# Editing a minibinder against a TipAS domain

The target is a bacterial TipAS antibiotic-recognition domain-containing protein.

Target sequence: MPMAKRRRQPRRPREKSPTVSYTDPQGNVLELRERLSAATIAKIGEPPASHAASLEDAWARREEALFERLAVSWEISGLPLDDQKMLLGRYRMAAPDERAWVRRTIAEHLERHIPELT

Starting binder sequence: SEELKEYLEELFRDLLRHVAKVKGKSEEKFEEAYRIILEALDEFFAEHGDAFEDEDFKSRKAFDELGPAYREALRRLAQ

The predicted pose of the binder on its target:
């Protein structure tokens, strides 16, 4: 689909996109975009390009893409992160229990707000 | 490879500088903490630099092994 041919949004308001915040048992707060654009949803929903690499690998890449597109901010032990590169890097370094919590949180978020990706 | 190492160096530098700025830590404290990360990176690439053909797998392995070093660097920065 040609990108330049999209029907335009009602212009460029400076308004903030709606988000939903989630708090883990340690009080850390993850803020996710409530929705994603139709183009982003279609892209994430595409099956992996080939293969067979492995189902585990394909799911890991999808989880990172979801986090990258959804995360707006993440406050961990009082340290807020809101830069996209830092957010993704911090997620990729997450301890197993942190990663499990984020995975569950994104899954719940999708069921409620972006059921197209469930 | 060289691109992954540079990417990780920049990422950890940016993360630690952000923490140092938010917590009001000196440049000296930042450099002390960042050295912990740089030493862990050098060790990782010395041990694993040629061990993986797949850059995505190597990247994931690096993040898994460097997480503890990042957390140690944060502890040092907090002192």
């Amino acid at each position: 689909m040609p990108m330049a041919k999209r029907r335009r949004q009602p212009r460029r308001p400076r308004e903030k996109s709606p988000t939903v915040s989630y708090t883990d048992p340690q009080g850390n707060v993850l803020e996710l975009r409530e929705r994603l654009s139709a183009a982003t949803i279609a892209k994430i929903g595409e099956p992996p390009a080939s293969h067979a690499a492995s189902l585990e690998d394909a799911w890991a890449r999808r989880e990172e893409a979801l986090f990258e597109r959804l995360a707006v901010s993440w406050e961990i032990s009082g340290l807020p992160l809101d830069d996209q590169k830092m957010l993704l890097g911090r997620y990729r370094m997450a301890a197993p229990d942190e990663r499990a919590w984020v995975r569950r949180t994104i899954a719940e978020h999708l069921e409620r707000h972006i059921p197209e990706l469930t | 490879s060289e691109e992954l190492k540079e990417y990780l160096e920049e990422l950890f530098r940016d993360l630690l500088r952000h923490v140092a700025k938010v917590k009001g830590k000196s440049e000296e404290k930042f450099e002390e903490a960042y050295r912990i990360i740089l030493e862990a990176l050098d060790e990782f690439f010395a041990e694993h630099g040629d061990a993986f053909e797949d850059e995505d797998f190597k990247s994931r392995k690096a993040f898994d092994e460097l997480g503890p070093a990042y957390r140690e660097a944060l502890r040092r920065l907090a002192q």

All structures and effects on binding here are computed rather than measured, reflecting how a structure prediction model judges the interface.

## Binder helix 3 and the target around Arg92

Round 1 makes the edit p.Phe57Glu in binder helix 3, where the phenylalanine has no consistent contact with the target. The variant scores above the starting design and becomes the parent sequence, the best design so far and the basis for further edits. Glu57 finds no lasting partner either. Elsewhere, binder Phe63 gains contact with target Gly89, binder His18 shifts from target Leu81 to Leu79, and binder Lys23 leaves Leu79. Glutamate may suit a solvent-facing position better, but the contacts offer no clear explanation.

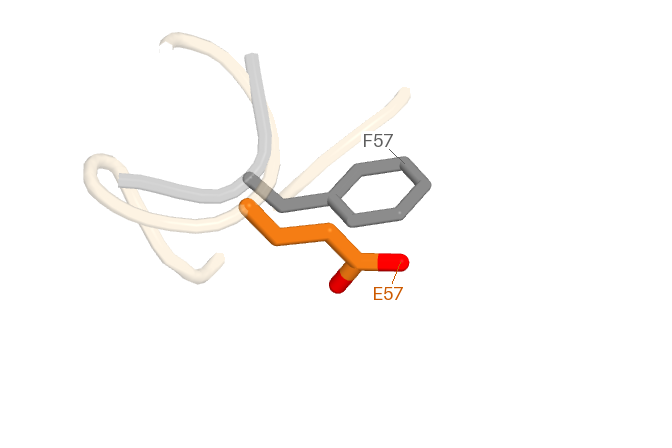
The p.Phe57Glu site, with the old side chain gray and the new one orange; target residues, blue in close-ups, are too distant to appear here. In every panel, a dashed line is a polar contact in that particular model; only those that persist from model to model count as bonds in the text.

Round 2 combines two helix 3 edits, p.Ser59Val/p.Phe63Leu. Ser59 hydrogen-bonds to target Arg92, while Phe63 lies against target Gly89, Arg92 and Met93. The pair scores far below the parent sequence and is dropped. The binder can no longer be placed reliably, so there are no new contacts to read. Valine lacks serine's hydroxyl and leucine lacks the aromatic ring, and either loss could be responsible.

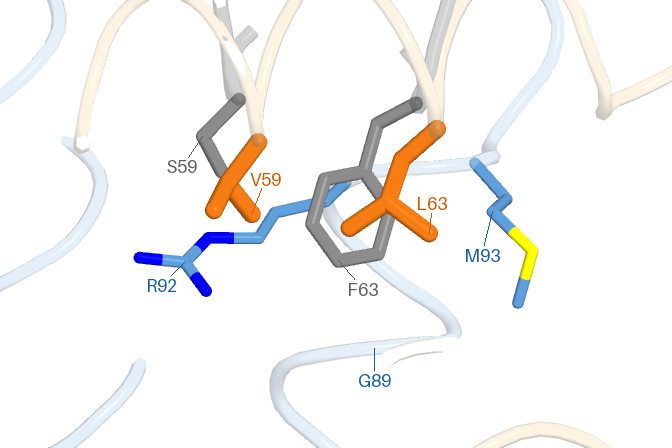
The edits p.Ser59Val/p.Phe63Leu beside target Gly89, Arg92 and Met93.

Round 3 tests p.Phe63Leu alone, replacing the ring over target Gly89, Arg92 and Met93 while retaining binder Ser59. It is predicted to impair binding severely, again leaving the binder's placement uncertain. This edit is therefore damaging by itself, and the effect of valine at 59 remains unknown. Glycine leaves a shallow space on a helix surface, which a broad ring probably covers better than branched leucine.

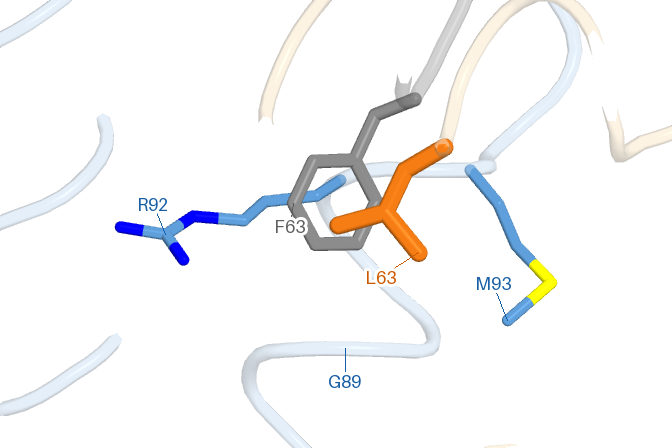
The edit p.Phe63Leu with target Gly89, Arg92 and Met93.

## The patches near target Leu79 and Arg99

In round 4, p.Val19Met lengthens a helix 1 side chain that rests on target Leu79. The variant scores about level with the parent sequence, so valine stays. Met19 still meets Leu79, while binder Val22 moves from Leu79 to target Pro80 and binder Phe63 loses target Gly89. The longer chain finds no additional partner, which may be why it adds nothing.

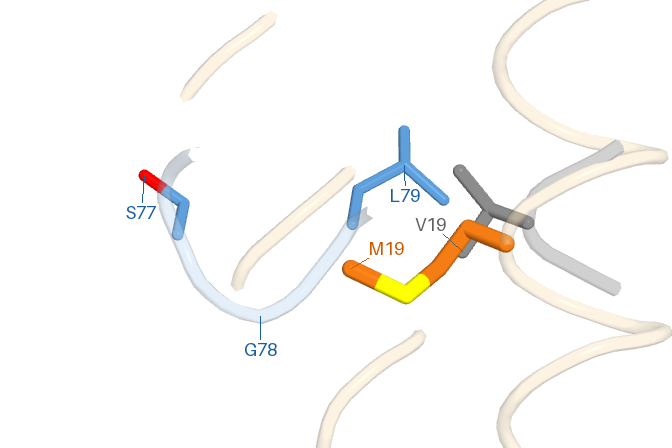
The edit p.Val19Met near target Ser77, Gly78 and Leu79.

Round 5 introduces p.Asp64Ala in helix 3, where the aspartate only grazes target Arg92 and Arg99. The edit is predicted to improve binding and is carried forward. Ala64 makes no persistent target contact, but binder Asp54 gains a salt bridge to target Arg61, and binder Leu11 loses target Gly89. An acid near arginines looks attractive, yet such a marginal contact may be worth less than alanine's greater tendency to form a helix.

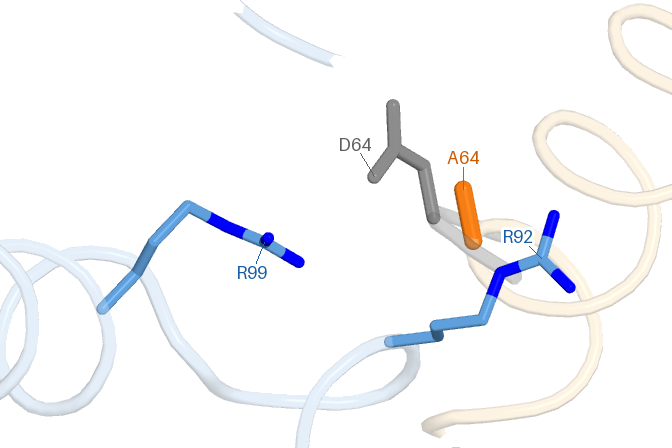
The edit p.Asp64Ala with target Arg92 and Arg99.

## The target helix from Lys85 to Met93

Round 6, p.Tyr7Phe, removes the hydroxyl from a helix 1 ring that leans on target Lys85. It scores far below the parent sequence, and no dependable bound arrangement emerges. The hydroxyl may suit the polar surroundings of the lysine, but the modelled contact is only packing and does not explain so large an effect.

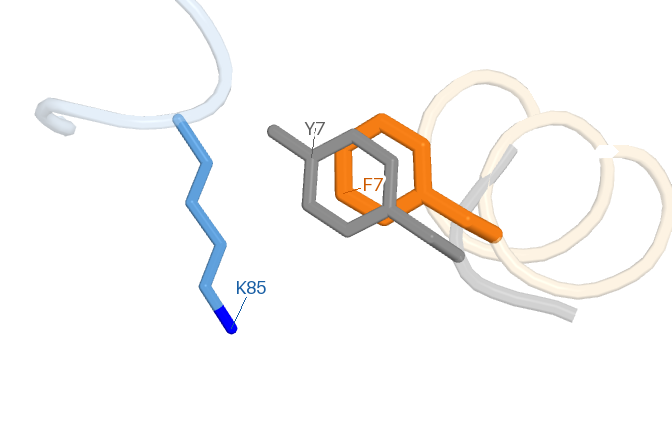
The edit p.Tyr7Phe beside target Lys85.

Round 7 makes p.Glu10Trp, one helical turn along. Glu10 forms a salt bridge with target Lys85 in the starting design, though it only brushes that residue in the parent sequence. The edit is predicted to impair binding greatly, and the modelled complex becomes unreliable. Plausibly, a bulky, uncharged ring is a poor replacement for an acid beside a positive charge.

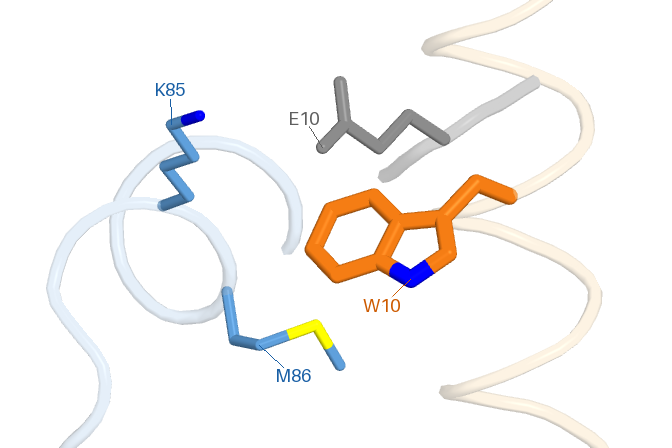
The edit p.Glu10Trp near target Lys85 and Met86.

Round 8 changes helices 1 and 3 together with p.Leu11Phe/p.Phe63Tyr. Leu11 touches target Lys85 and Met86, and Phe63 covers target Gly89, Arg92 and Met93. The combination scores above the parent sequence, and both edits are kept. Phe11 retains leucine's partners and extends to Gly89 and Met93, while Tyr63 keeps the contacts of the ring it replaces. Wider coverage of the target helix by Phe11 is a reasonable explanation, but the credit cannot be assigned to either edit alone.

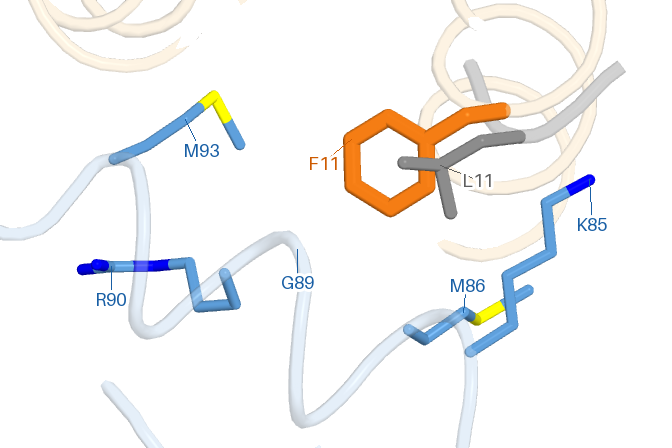
The edit p.Leu11Phe with target Lys85, Met86, Gly89, Arg90 and Met93.

Round 9 applies p.Gly67Val/p.Tyr70Asp to helix 3. Gly67 is in glancing contact with target Met93, and Tyr70 presses against that same methionine. The result scores far below the parent sequence, with no trustworthy placement of the binder. Valine might crowd the methionine, or aspartate might deprive it of a nonpolar neighbour; this round cannot distinguish the two.

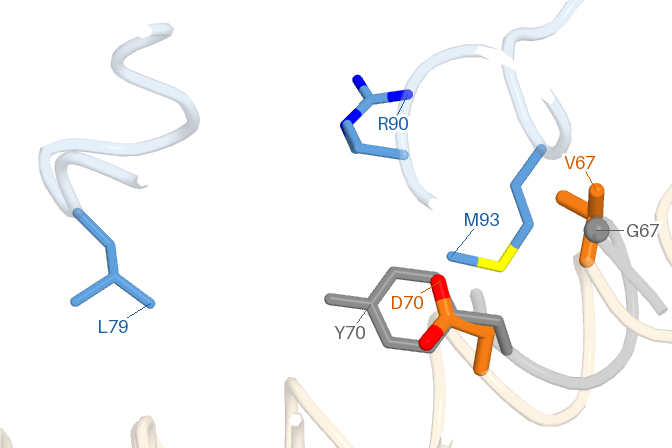
The edits p.Gly67Val/p.Tyr70Asp with target Leu79, Arg90 and Met93.

In round 10, p.Leu66Tyr alters a helix 3 residue that scarcely reaches target Met93. This is predicted to impair binding sharply, and the bound geometry is too uncertain to interpret. So faint a contact does not account for the result. Leu66 may instead help the binder's own helices fit together, in a space unsuited to a larger, more polar ring.

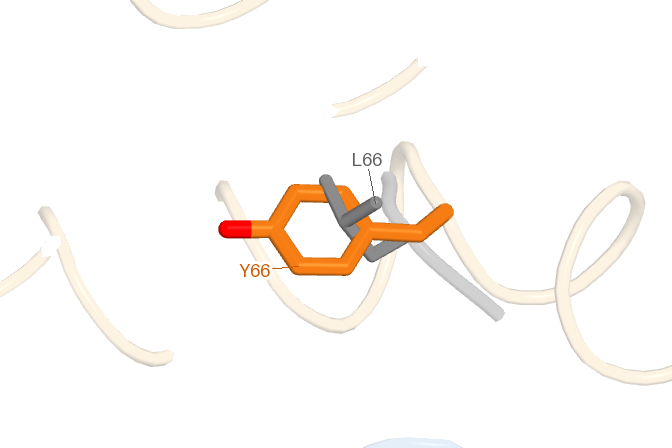
The p.Leu66Tyr site, with no target residue near enough to be drawn.

Round 11 returns to the tyrosine resting on target Met93 with p.Tyr70Glu, leaving binder Gly67 in place. It scores far below the parent sequence and yields no credible complex. Both variants with an acid at position 70 thus fare badly, suggesting that Met93 favors nonpolar cover over a nearby carboxylate.

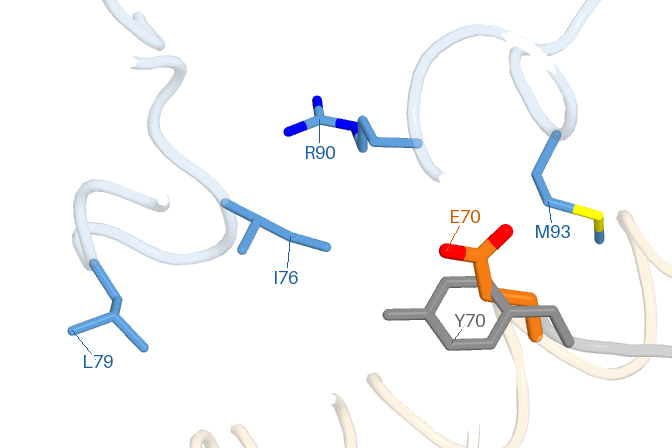
The edit p.Tyr70Glu with target Ile76, Leu79, Arg90 and Met93.

Round 12 makes p.Phe11Val, replacing the ring that spans target Lys85, Met86, Gly89 and Met93. The edit is predicted to impair binding heavily, so Phe11 stays. Val11 reaches only Lys85. Binder Leu15 picks up target Arg90 and binder His18 picks up target Leu81, while binder Val22 loses target Pro80. Valine appears too short to bridge the methionines. This supports a large side chain at 11, though it does not separate the two edits of round 8.

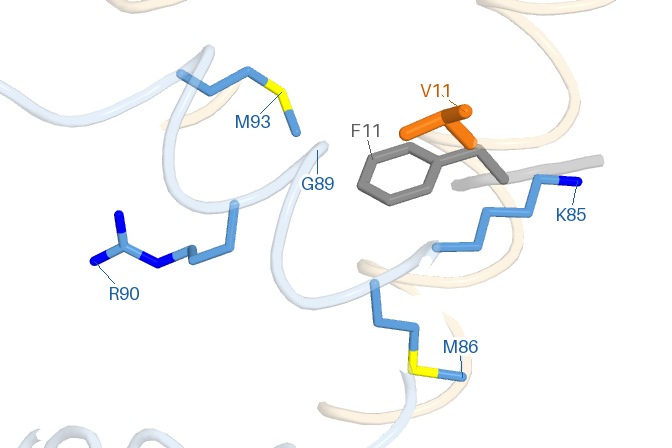
The edit p.Phe11Val facing target Lys85, Met86, Gly89, Arg90 and Met93.

## The target strand from Leu79 to Leu81

Round 13 shortens the helix 1 residue lying against target Leu79 with p.Val19Ala. It scores above the parent sequence and is adopted. Ala19 still touches Leu79, and no contacts change elsewhere, so the gain has no obvious source at the interface. Since the longer methionine brings no benefit, a methyl group may be all this contact needs, perhaps letting the helix sit more comfortably against the strand.

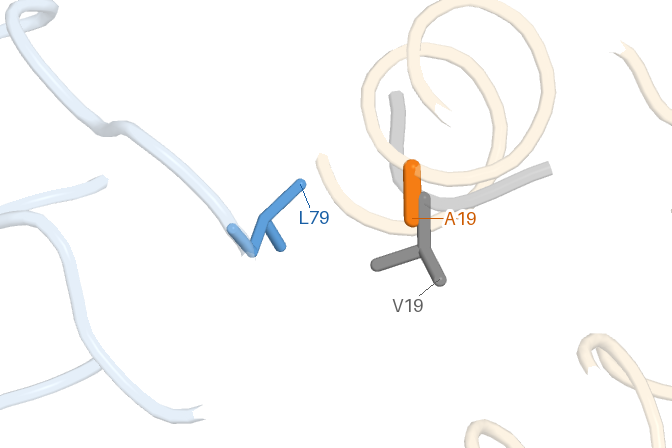
The edit p.Val19Ala beside target Leu79.

Round 14 edits its neighbour with p.His18Val. The histidine contacts target Leu79 and Met86 and hydrogen-bonds to the backbone of target Pro80. The edit is predicted to impair binding and is discarded. Val18 keeps only Met86; binder Leu15 slips from Met86 to target Leu81, and binder Val22 loses Leu79. A strand's edge can expose backbone groups that need polar partners, and valine's inability to supply one, together with its shorter reach, likely explains the decline.

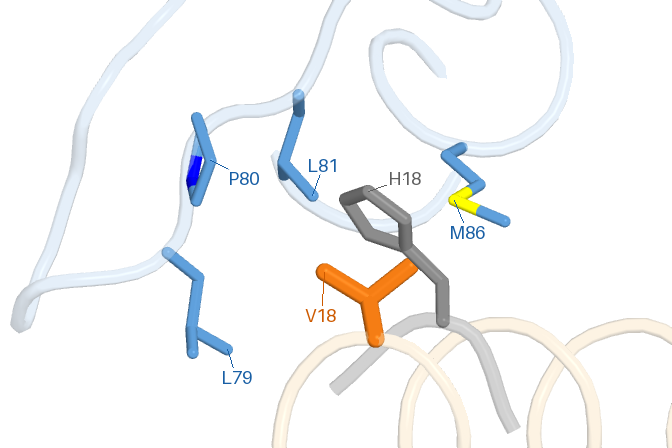
The edit p.His18Val with target Leu79, Pro80, Leu81 and Met86.

## The surface around target Gly89 and Arg92

Round 15, p.Phe11Tyr, adds a hydroxyl to the ring lying across target Lys85, Met86, Gly89 and Met93. Predicted binding is essentially unchanged, and the parent sequence keeps phenylalanine. Tyr11 preserves the packing and adds hydrogen bonds to the backbone of target Met86 and Arg90. These may only repay the cost of taking the hydroxyl out of water, a common reason why an extra hydrogen bond brings no net gain.

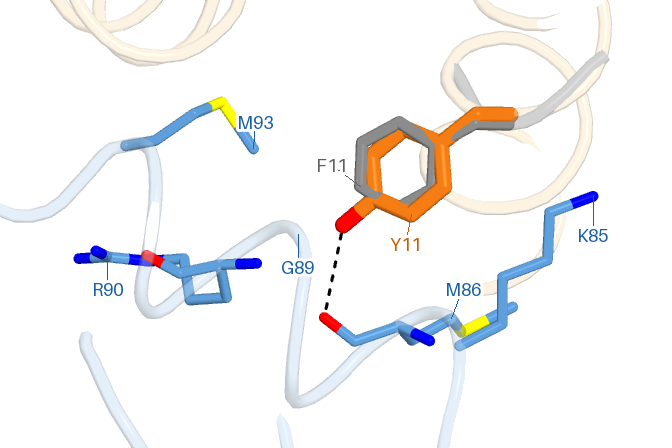
The edit p.Phe11Tyr alongside target Lys85, Met86, Gly89, Arg90 and Met93.

Round 16 tries p.Ala64Leu in helix 3, where alanine now lies just within reach of target Arg92. It scores on a par with the parent sequence and is not retained. Leu64 merely skims target Arg92, Ala94 and Arg99. Alanine and leucine both favor helices, so the tie fits the idea that replacing aspartate matters more here than adding bulk.

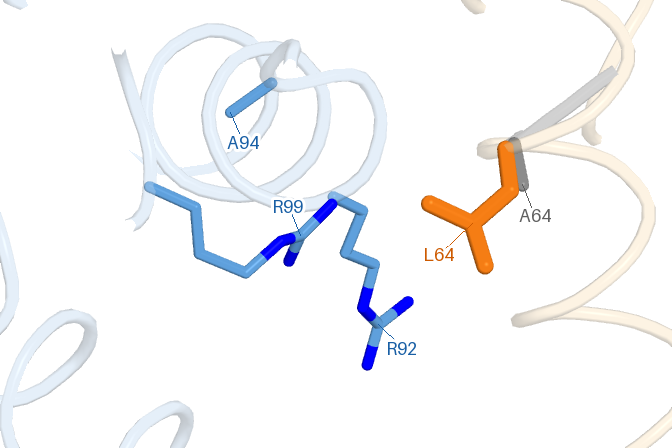
The edit p.Ala64Leu near target Arg92, Ala94 and Arg99.

In round 17, p.Phe11His puts a smaller, polar ring in place of the one covering target Lys85, Met86, Gly89 and Met93. The variant scores below the parent sequence. His11 rests on Lys85 and hydrogen-bonds to its backbone, but loses the other partners. Taken together, the variants at 11 suggest that being aromatic is insufficient: the favored rings, phenylalanine and tyrosine, carry nonpolar surface all the way to Met93.

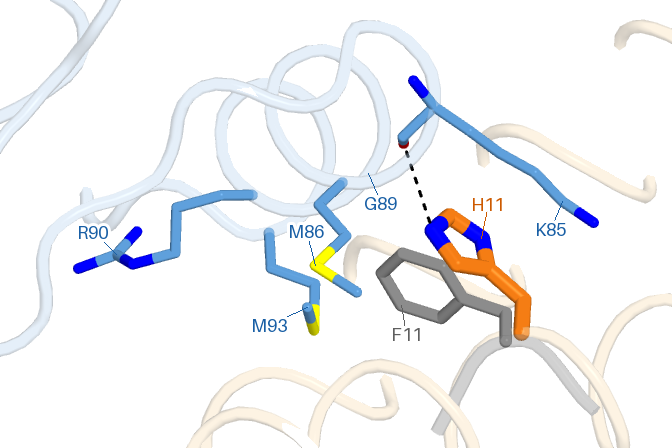
The edit p.Phe11His with target Lys85, Met86, Gly89, Arg90 and Met93.

## The charged patch at target Arg61 and Glu64

Round 18 makes p.Asp54His in a binder loop. Despite the salt bridge seen in round 5, Asp54 now has only marginal contact with target Arg61. The variant scores about the same as the parent sequence, which stays as it is. His54 has no regular target partner, suggesting that this charge pair contributes little.

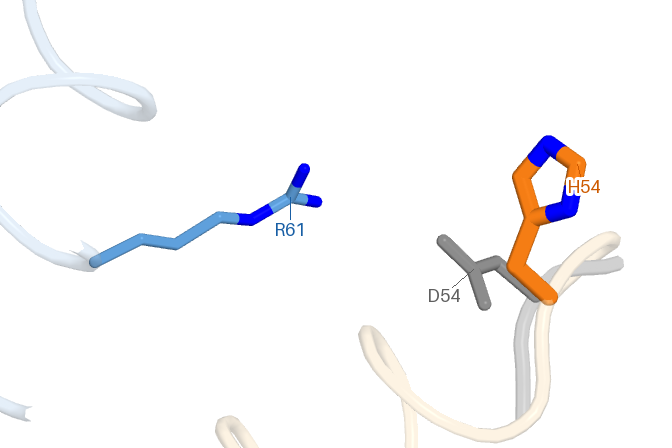
The edit p.Asp54His near target Arg61.

Round 19 introduces p.Arg60His in helix 3. Binder Arg60 forms a salt bridge with target Glu64 but also sits near the positive charges of target Arg61 and Arg92. The edit leaves predicted binding about where it was and is not taken up. His60 fits against Arg61 and Glu64 and hydrogen-bonds to the latter. Relief from repulsion may roughly offset the lost salt bridge.

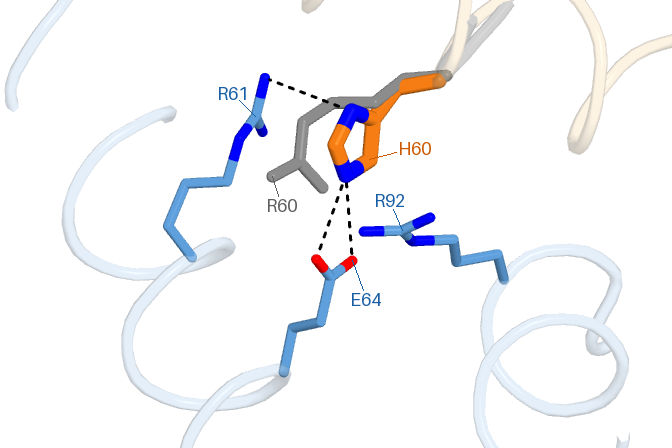
The edit p.Arg60His with target Arg61, Glu64 and Arg92.

## The interface as a whole

The best design is the parent sequence established in round 13. It carries p.Leu11Phe/p.Val19Ala/p.Phe57Glu/p.Phe63Tyr/p.Asp64Ala, scores far above the starting design and has a confidently predicted interface.

Final binder sequence: SEELKEYLEEFFRDLLRHAAKVKGKSEEKFEEAYRIILEALDEFFAEHGDAFEDEDEKSRKAYAELGPAYREALRRLAQ

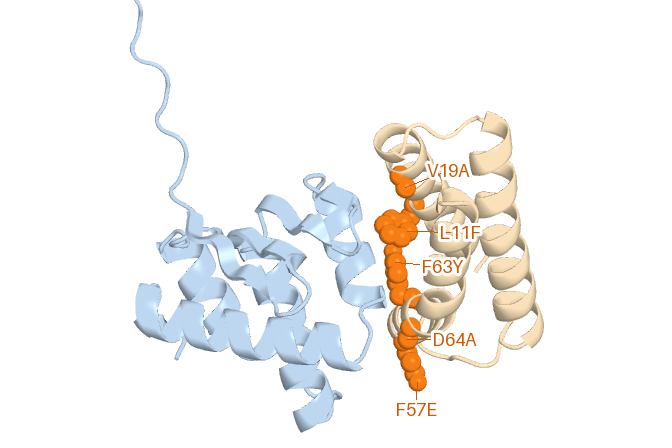
The final complex, with the target pale blue, the binder pale orange and the side chains that differ from the start as orange spheres.

The predictions chiefly favor aromatic cover for the target helix from Lys85 to Met93. On the binder, that means phenylalanine or tyrosine at 11 and 63, and tyrosine at 7 and 70. Binder Phe12 and Leu15 add nonpolar contacts to target Met93 and Met86 respectively, although neither is tested by an edit. Along the target strand, the favored binder has His18 bonding to the Pro80 backbone, a small Ala19 against Leu79, and Val22 over Leu79 and Pro80.

Polar contacts complete the modelled interface, with binder Asp56, Ser59 and Arg60 meeting target Arg61, Arg92 and Glu64 respectively. Binder positions 54 and 60 tolerate histidine. Where the binder makes little or no contact, the predictions prefer glutamate to phenylalanine at 57, and alanine or leucine to aspartate at 64.

The binder changes they disfavor are valine or histidine at 11, leucine at 63, an acid at 70 and valine at 18, all of which remove a ring that fits against the target. They also strongly disfavor phenylalanine at 7, tryptophan at 10 and tyrosine at 66, so a modest target contact does not by itself mean that a position is free to change.